# A nanobody interface on ribosomal protein uL24

The surface covered by this nanobody lies on large ribosomal subunit protein uL24 from *Saccharolobus solfataricus*. It spans helices, strands and loops, where several leucines sit among positively charged lysines and arginines.

Target sequence: MVSLKPSKQRKLLYTLPLHQRKKLLVAKVSDDIASQYGIKRIRVRKGDTVRVMRGGNSGKEGKVVEVNTKTGRLAIEGITRKKVDGTPVYVWIHASKVMITKLDLSDPRRREKLEKSKK

Starting binder sequence: QVQLVESGGGLVQAGGSLRLSCAASGFTESILLMAWFRRAPGKEREFVAAIIIDNGITFYTDSVKGRFTISRDHAKNTVSLQMNSLRPEDTAVYYCATAEYDDDSEYWGQGTRVTVSA

Backbone model:
């Protein structure tokens, strides 16, 4: 078996303090969400709807189906590319390039914290 | 061609302040973050601070929190490190570095020396 790629273990992104890495998943929110909850940004979760604001997929919108906390990247429903054999795979997009347009409120703790932010 | 040029290093007494600058050229849209690292004599390069270019979120190593501030200037494509309450332990060569979004390419400057005397 080919060994895991050691060079990726030394990337600058992986040198960020571990206890701060969740900040990589913070994205800004739409004006509607900002007005409703009094927030400008929040950590993206699986199930949130996001719009890509920069890069080659700018303008596309979809539900977040996976998050990678190590890299701050998101897999978004409907945003894929084809492998050489034609198989679609997700294009992973950094949270800093997206805006949240709809929050997933299925988690009551998230809902509670958001209601407190209205003040 | 990606180029990073650090400036602002020098000699300062303990308790003093210094402001480092890093000017970037040759790229703007592919950069995820810019960071400062330092290498003290006889030690490995260590992380100091970073800023996400698009949203301004910052990261700091614990030993510099509250003393160092990283900031960016969109108009000049520069990132600064304001270093206050300097200690002799902060003596090092300080390097500016970048990471890109898509292929995680890294670019490093040549470094600027900071010496903090007791």
């Amino acid at each position: 078996m080919v060994s895991l790629k050691p060079s990726k273990q030394r990337k600058l992104l992986y040198t960020l303090p571990l206890h701060q890495r969740k900040k990589l998943l913070v994205a800004k929110v739409s004006d509607d969400i900002a007005s409703q909850y009094g927030i400008k940004r929040i950590r993206v979760r699986k199930g949130d709807t996001v719009r890509v604001m920069r890069g080659g997929n700018s303008g596309k919108e979809g539900k977040v189906v996976e998050v990678n906390t190590k890299t701050g990247r998101l897999a978004i429903e409907g945003i894929t590319r084809k492998k050489v054999d034609g198989t679609p795979v997700y294009v992973w997009i950094h949270a800093s390039k997206v805006m949240i347009t709809k929050l997933d409120l299925s988690d009551p703790r998230r809902r509670e914290k958001l209601e407190k932010s209205k003040k | 061609q990606v180029q990073l040029v650090e400036s602002g290093g020098g000699l300062v007494q303990a308790g003093g302040s210094l402001r480092l600058s890093c000017a970037a050229s040759g790229f703007t849209e592919s950069i995820l973050l810019m960071a400062w690292f330092r290498r003290a004599p006889g030690k490995e390069r260590e992380f100091v601070a970073a800023i996400i270019i698009d949203n301004g979120i910052t990261f700091y190593t614990d030993s510099v929190k509250g003393r160092f501030t990283i900031s960016r200037d969109h108009a000049k494509n520069t990132v600064s490190l304001q270093m206050n309450s300097l200690r002799p332990e902060d003596t090092a060569v300080y390097y500016c570095a970048t990471a890109e979004y898509d292929d995680d390419s890294e670019y490093w400057g040549q470094g600027t020396r900071v010496t903090v005397s007791a």

Nothing was measured in a laboratory: the structures were predicted, and each effect was judged from the computed interface. Every round made substitutions in the best binder so far, called the template. Numbering is sequential along each chain and follows no antibody scheme.

## The CDR2 and CDR3 loops

Round 1 introduced I53V/N55T/Y101D. In the binder's CDR2, I53 had no steady contact and N55 made a backbone hydrogen bond to target R41. In CDR3, Y101 lay against target H94 and K97 and hydrogen-bonded to S96 and, through its backbone, to R73.

The variant was predicted to gain affinity and became the template. D101 kept the backbone bond and added a salt bridge to target R73, while T55 rested against target S96 and V53 grazed K97. A carboxylate plausibly suited this basic patch, although the substitutions were not tested separately.

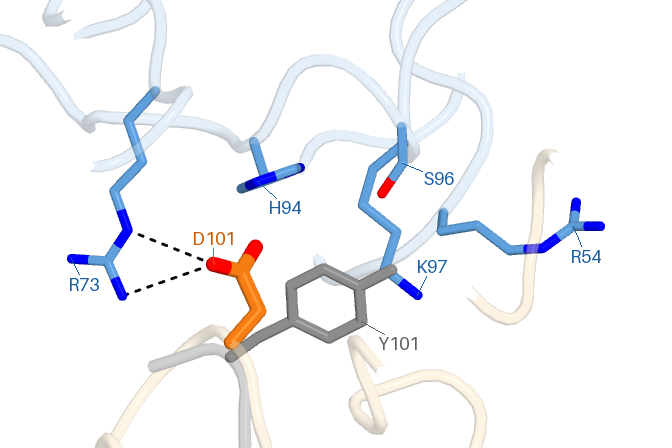
Y101D is shown with the old side chain in gray, the new one in orange and target R54, R73, H94, S96 and K97 in blue. Throughout, dashed lines are the polar contacts of just the one model drawn; only those that persist from model to model count as bonds in the text.

Round 2 made I57V/A99L. Binder I57 had packed against target K23 and V26, and A99 against target L12. Following these substitutions, the modeled complex was slightly more stable, and both were carried forward. The shorter V57 kept the same partners, while the longer L99 reached target L13. Either adjustment in packing could have supplied the small gain.

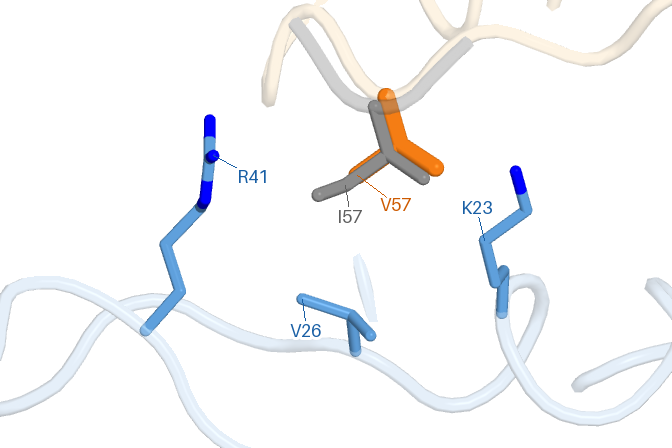
I57V is shown beside target K23, V26 and R41.

Round 3 tried V57I/D101Y. In the template, V57 touched target K23 and V26, while D101 lay against target K97 and made its backbone bond to R73. The variant's predicted hold on the target was weaker, and it was set aside. I57 added contact with target R41, and Y101 returned to target H94, S96 and K97 without the R73 bond. Losing a negative charge among basic residues was a likely cause, though it was not isolated.

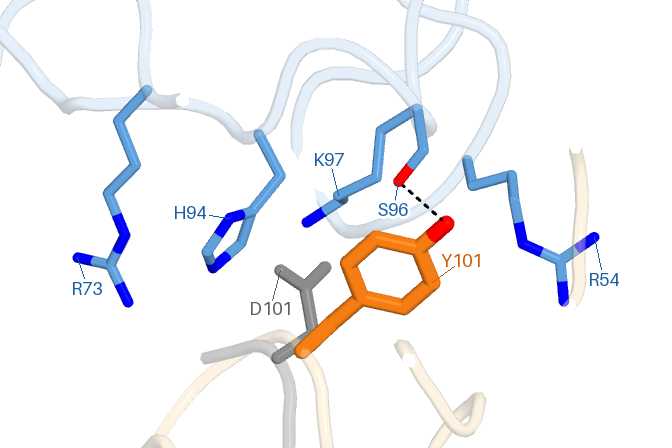
D101Y is shown among target R54, R73, H94, S96 and K97.

Round 4 combined T55N/V57I/S105K. Binder T55 had a backbone bond to target R41 and touched S96, V57 lay against target K23 and V26, and S105 grazed target P6. The modeled complex suggested essentially unchanged binding, so the template stayed. N55 kept the backbone bond, I57 reached target R41, and K105 brushed target R10. Conservative CDR2 changes and a lysine at the rim appeared tolerable together.

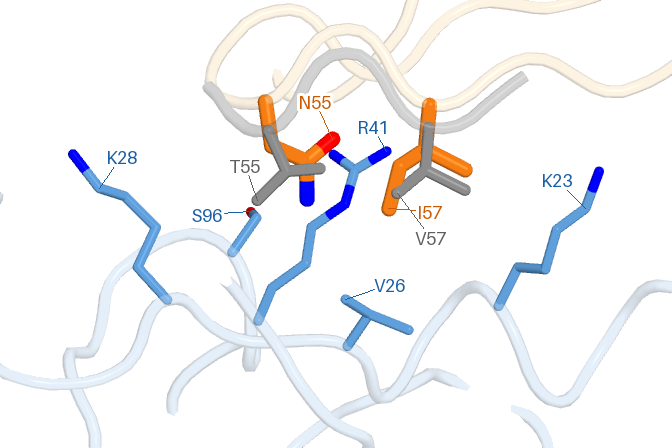
V57I and T55N are shown with target K23, V26, K28, R41 and S96.

## Contacts with the target helices

Round 5 made F59R alone. This CDR2 phenylalanine had nestled among target L16, Q20, K23 and L24. After the substitution, predicted affinity was far lower, and the template was retained. The binder could not be placed reliably, leaving its new contacts unknown. The ring probably fitted the leucines and the nonpolar stems of Q20 and K23, whereas arginine would bring a positive charge into a largely nonpolar site beside a lysine.

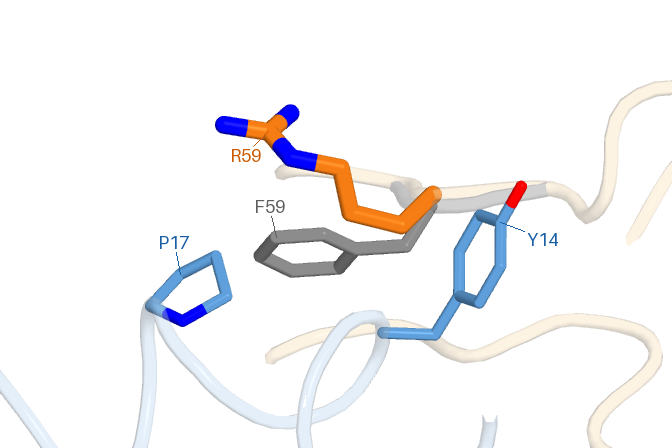
F59R is shown with target Y14 and P17, the old binder laid onto the new pose.

Round 6 tested L99A, shortening the CDR3 side chain that touched target L13. The computed complex was about equally stable, and L99 stayed in the template. A99 met target L12 and made a backbone bond to R10. Leucine's extra bulk therefore seemed dispensable, which cautioned against crediting it for round 2.

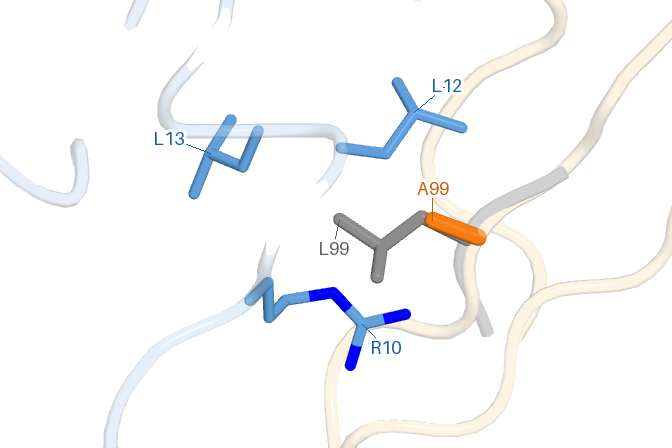
L99A is shown beside target R10, L12 and L13.

Round 7 made T58N at a CDR2 residue whose backbone bonded to target K23. The binder's predicted hold was essentially unchanged, and the substitution was not kept. N58 made the same bond, as might be expected for a contact that does not use the side chain.

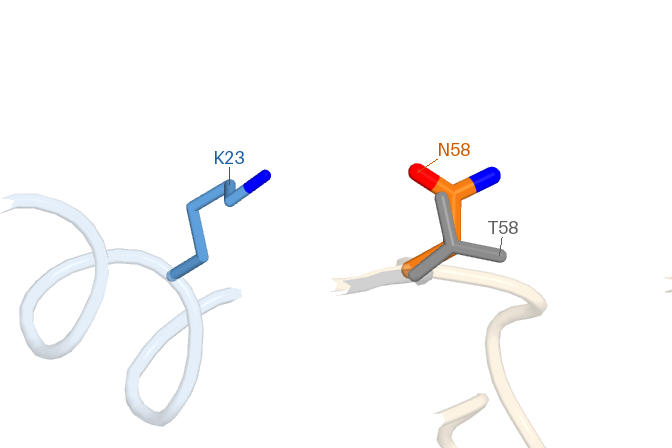
T58N is shown next to target K23.

## The basic patch and the CDR3 edge

Round 8 paired T55N/D101F. Binder T55 had contacted target R41 and S96, and D101 target R73 and K97. The model suggested much looser binding, and the pair was rejected. The binder shifted: N55 only brushed target V26 and R41, F101 lay against target R54, S96 and K97, and binder D54 lost its salt bridge to target R54. As in round 3, an aromatic ring seemed a poor replacement for aspartate, although T55N may have contributed.

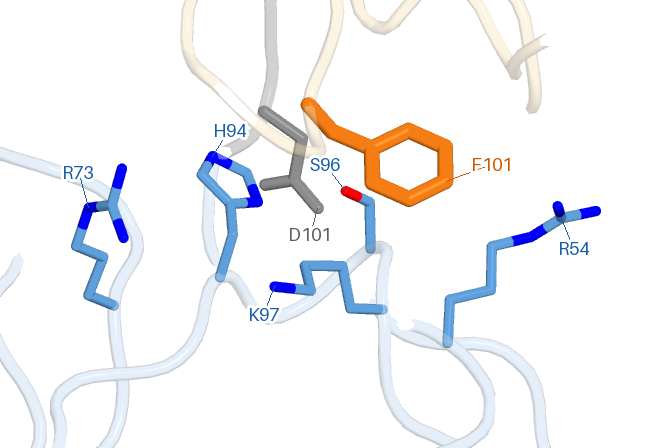
D101F is shown among target R54, R73, H94, S96 and K97.

Round 9 introduced D103Y/E106Y in CDR3. D103 had no steady partner, whereas E106 lay against target Q9 and L12 and hydrogen-bonded to the backbone of K11 and L12. Predicted affinity was lower afterward, so the template stood. Y103 grazed target Q9, and Y106 packed against target L4, K8 and L12 without those hydrogen bonds. The new packing may not have repaid the lost bonds, and the pair also removed negative charge facing a basic target.

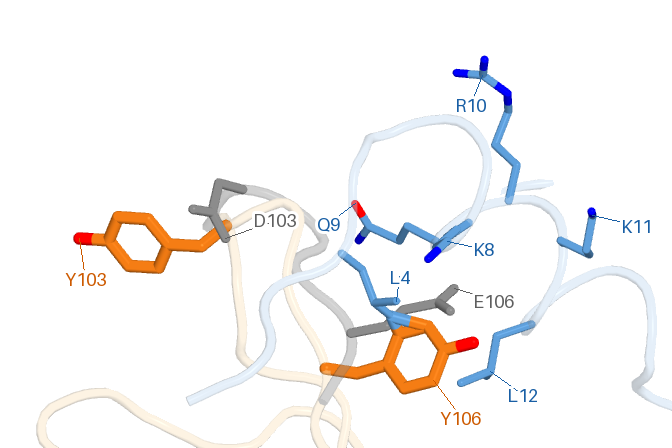
E106Y and D103Y are shown with target L4, K8, Q9, R10, K11 and L12.

Round 10 made T55N/L99S, changing the binder's contacts with target R41 and S96 and with target L13, respectively. The variant was predicted to lose affinity and was dropped. In a shifted pose, N55 kept its partners and added a bond to the backbone of target V26. S99 met target L12, while binder L33 lost contact with it. Since alanine had been tolerated at 99, serine's polarity was a likelier problem than its size, though an effect of N55 could not be excluded.

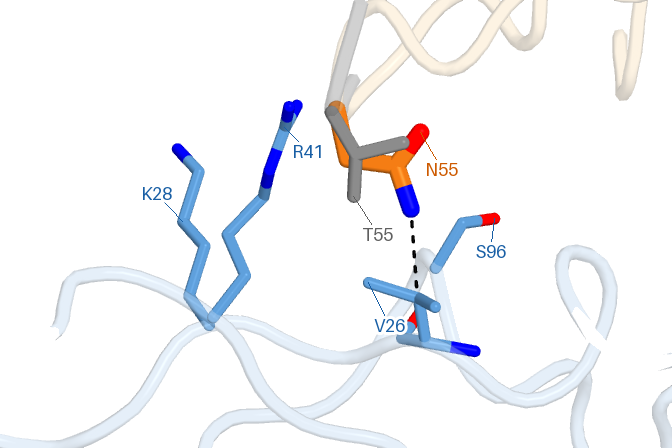
T55N is shown beside target V26, K28, R41 and S96.

Round 11 tested D54A/D104G/S105T. Binder D54 had formed salt bridges with target R54 and K97, touched S96 and made a backbone bond to K28. D104 touched target R10 and paired with R73, while S105 grazed target P6.

Following these substitutions, the modeled complex was about equally stable, and the template was unchanged. A54 retained the contacts with target K28 and S96, while G104 and T105 brushed target R10. The lost salt bridges may have been worth little, as exposed ones often are, or new packing by binder L32 and A97 against target L13 and L12 may have compensated.

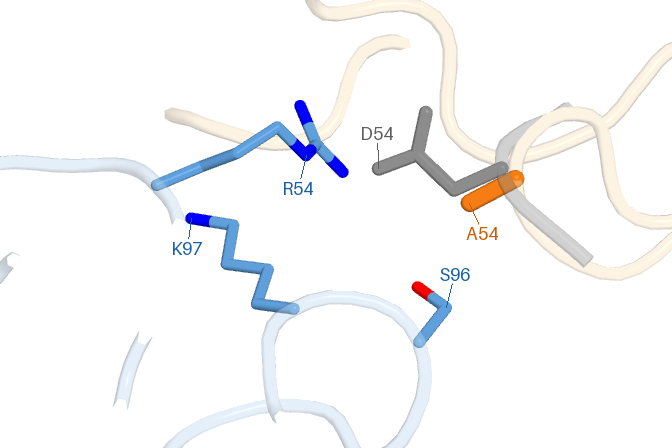
D54A is shown with target R54, S96 and K97.

## Across the three binding loops

Round 12 combined T55I/F59N. Binder T55 had contacted target R41 and S96, and F59 target L16, Q20, K23 and L24. The variant's predicted hold was far weaker, and it was discarded. No dependable arrangement of the complex emerged. Loss of the ring was the likeliest cause, given round 5, but the share of T55I remained unknown.

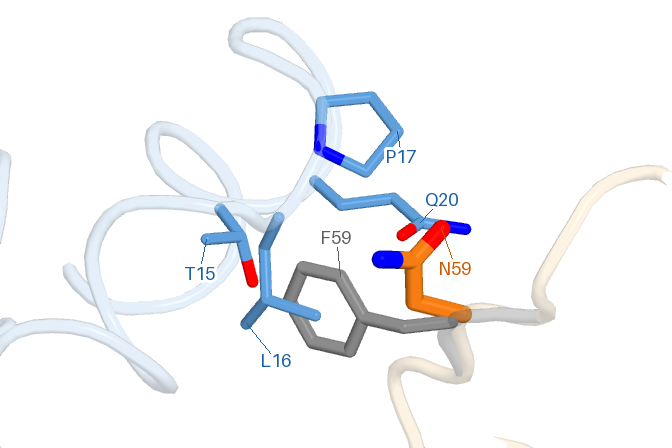
F59N is shown with target T15, L16, P17 and Q20, the old binder laid onto the new pose.

Round 13 made S30D/T55N. In CDR1, S30 had only brushed target K97, while T55 contacted target R41 and S96. The modeled complex suggested looser binding, and neither substitution was kept. D30 formed a salt bridge with target K97, and N55 bonded to target V26 and R41. However, binder D54 lost its bond to target K28, and V57 lost its packing against target V26. A less snug CDR2 may have outweighed the new bonds.

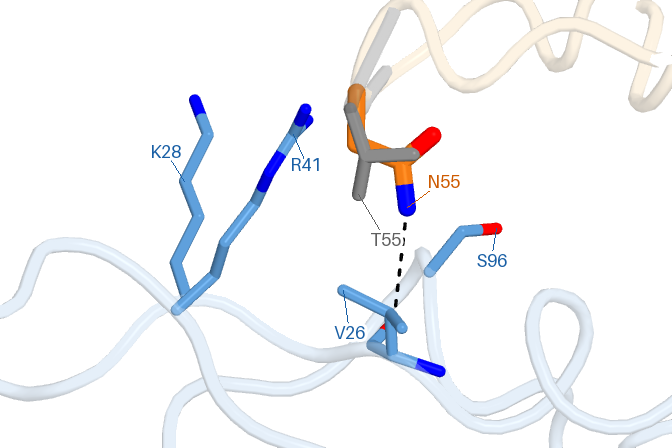
T55N is shown with target V26, K28, R41 and S96.

Round 14 introduced D101Y/E106Y/Y107L. Binder D101 had contacted target R73 and K97, E106 had engaged target Q9, K11 and L12, and Y107 had grazed target S3. After these substitutions, computed affinity was lower, and the template remained.

Y101 met target H94, S96 and K97, Y106 lay against target K11 and L12 with a bond to the L12 backbone, and L107 had no steady partner. The binder shifted, and its framework residue F37 lost contact with target L12 and T15. The result agreed with earlier exchanges of these acids for aromatic residues, without isolating either position.

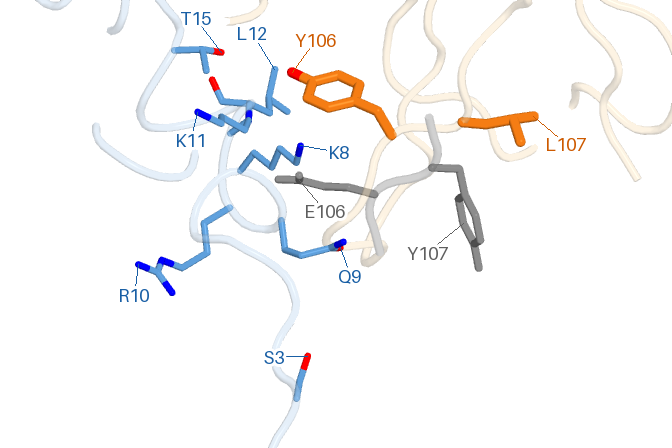
E106Y and Y107L are shown with target S3, K8, Q9, R10, K11, L12 and T15.

Round 15 tested G56D alone, at a CDR2 glycine with no steady target contact. The variant was predicted to gain a little affinity and became the template. D56 lightly touched target R41, and binder I31 gained a backbone bond to target K97. Attraction to the nearby arginine was plausible, but so slight a contact did not establish the cause.

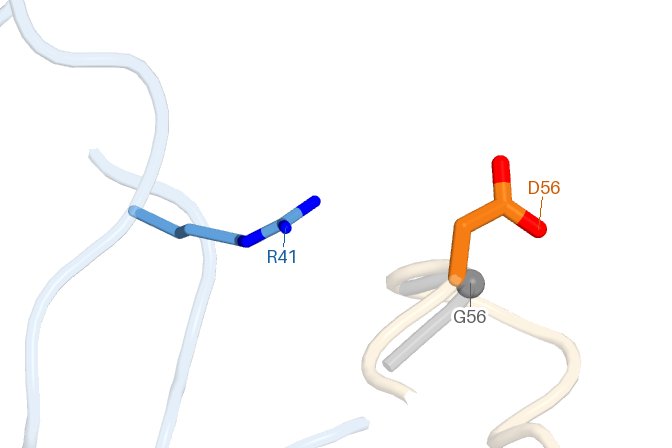
G56D is shown near target R41.

Round 16 paired F59Q/L99W. Binder F59 had sat among target L16, Q20, K23 and L24, and L99 against target L13. The resulting complex was predicted to be far less stable, and the pair was rejected. The binder's position was too uncertain to assign contacts. A polar replacement for F59 was again the likely cause, although the bulky tryptophan could also have interfered.

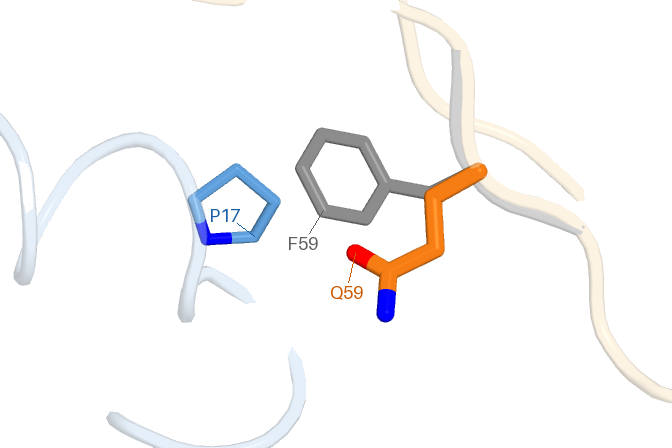
F59Q is shown with target P17, the old binder laid onto the new pose.

## The whole interface

The best design was the template from round 15, carrying I53V/N55T/G56D/I57V/A99L/Y101D. Its predicted binding was far better than that of the starting binder, although confidence in the modeled interface was only moderate.

Final binder sequence: QVQLVESGGGLVQAGGSLRLSCAASGFTESILLMAWFRRAPGKEREFVAAIIVDTDVTFYTDSVKGRFTISRDHAKNTVSLQMNSLRPEDTAVYYCATLEDDDDSEYWGQGTRVTVSA

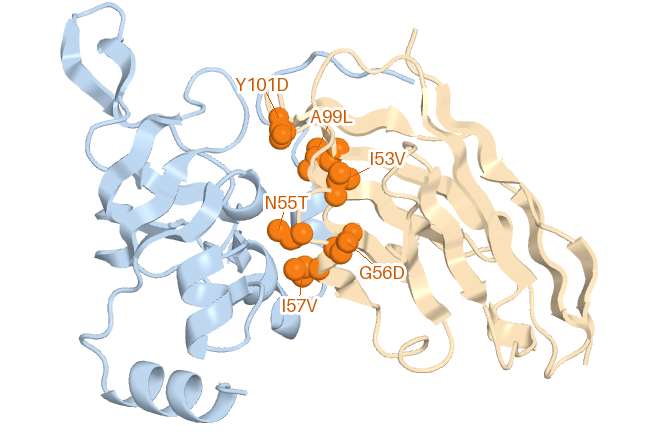
The final complex is shown with the target in pale blue, the binder in pale orange and the side chains that differ from the start as orange spheres.

The predictions most clearly favored keeping phenylalanine at binder position 59, against target L16, Q20, K23 and L24. Every variant with a polar or charged residue there fared far worse. Binder L33, F37 and F47 covered more of the nonpolar surface from target L12 to P17, but they were never varied. Position 99 accepted either leucine or alanine.

Around this packing, the predictions favored acidic residues at particular binder positions: aspartate at 101 near target R73 and K97, glutamate at 106 against the target L12 backbone and, slightly, aspartate at 56 near target R41. The evidence for 101 and 106 came only from combined substitutions. Salt bridges alone were a poor guide, since those of binder D54 and D104 could be lost without evident cost, while a variant that added one at position 30 fared worse.

Along CDR2, the favored designs kept backbone bonds to target K23, K28 and R41. Binder position 58 accepted threonine or asparagine, and threonine was the safer choice at 55, although asparagine was tolerated in one combination. The changes to avoid, by these predictions, were polar residues at 59, aromatic replacements for the acids at 101 and 106, and possibly serine at 99.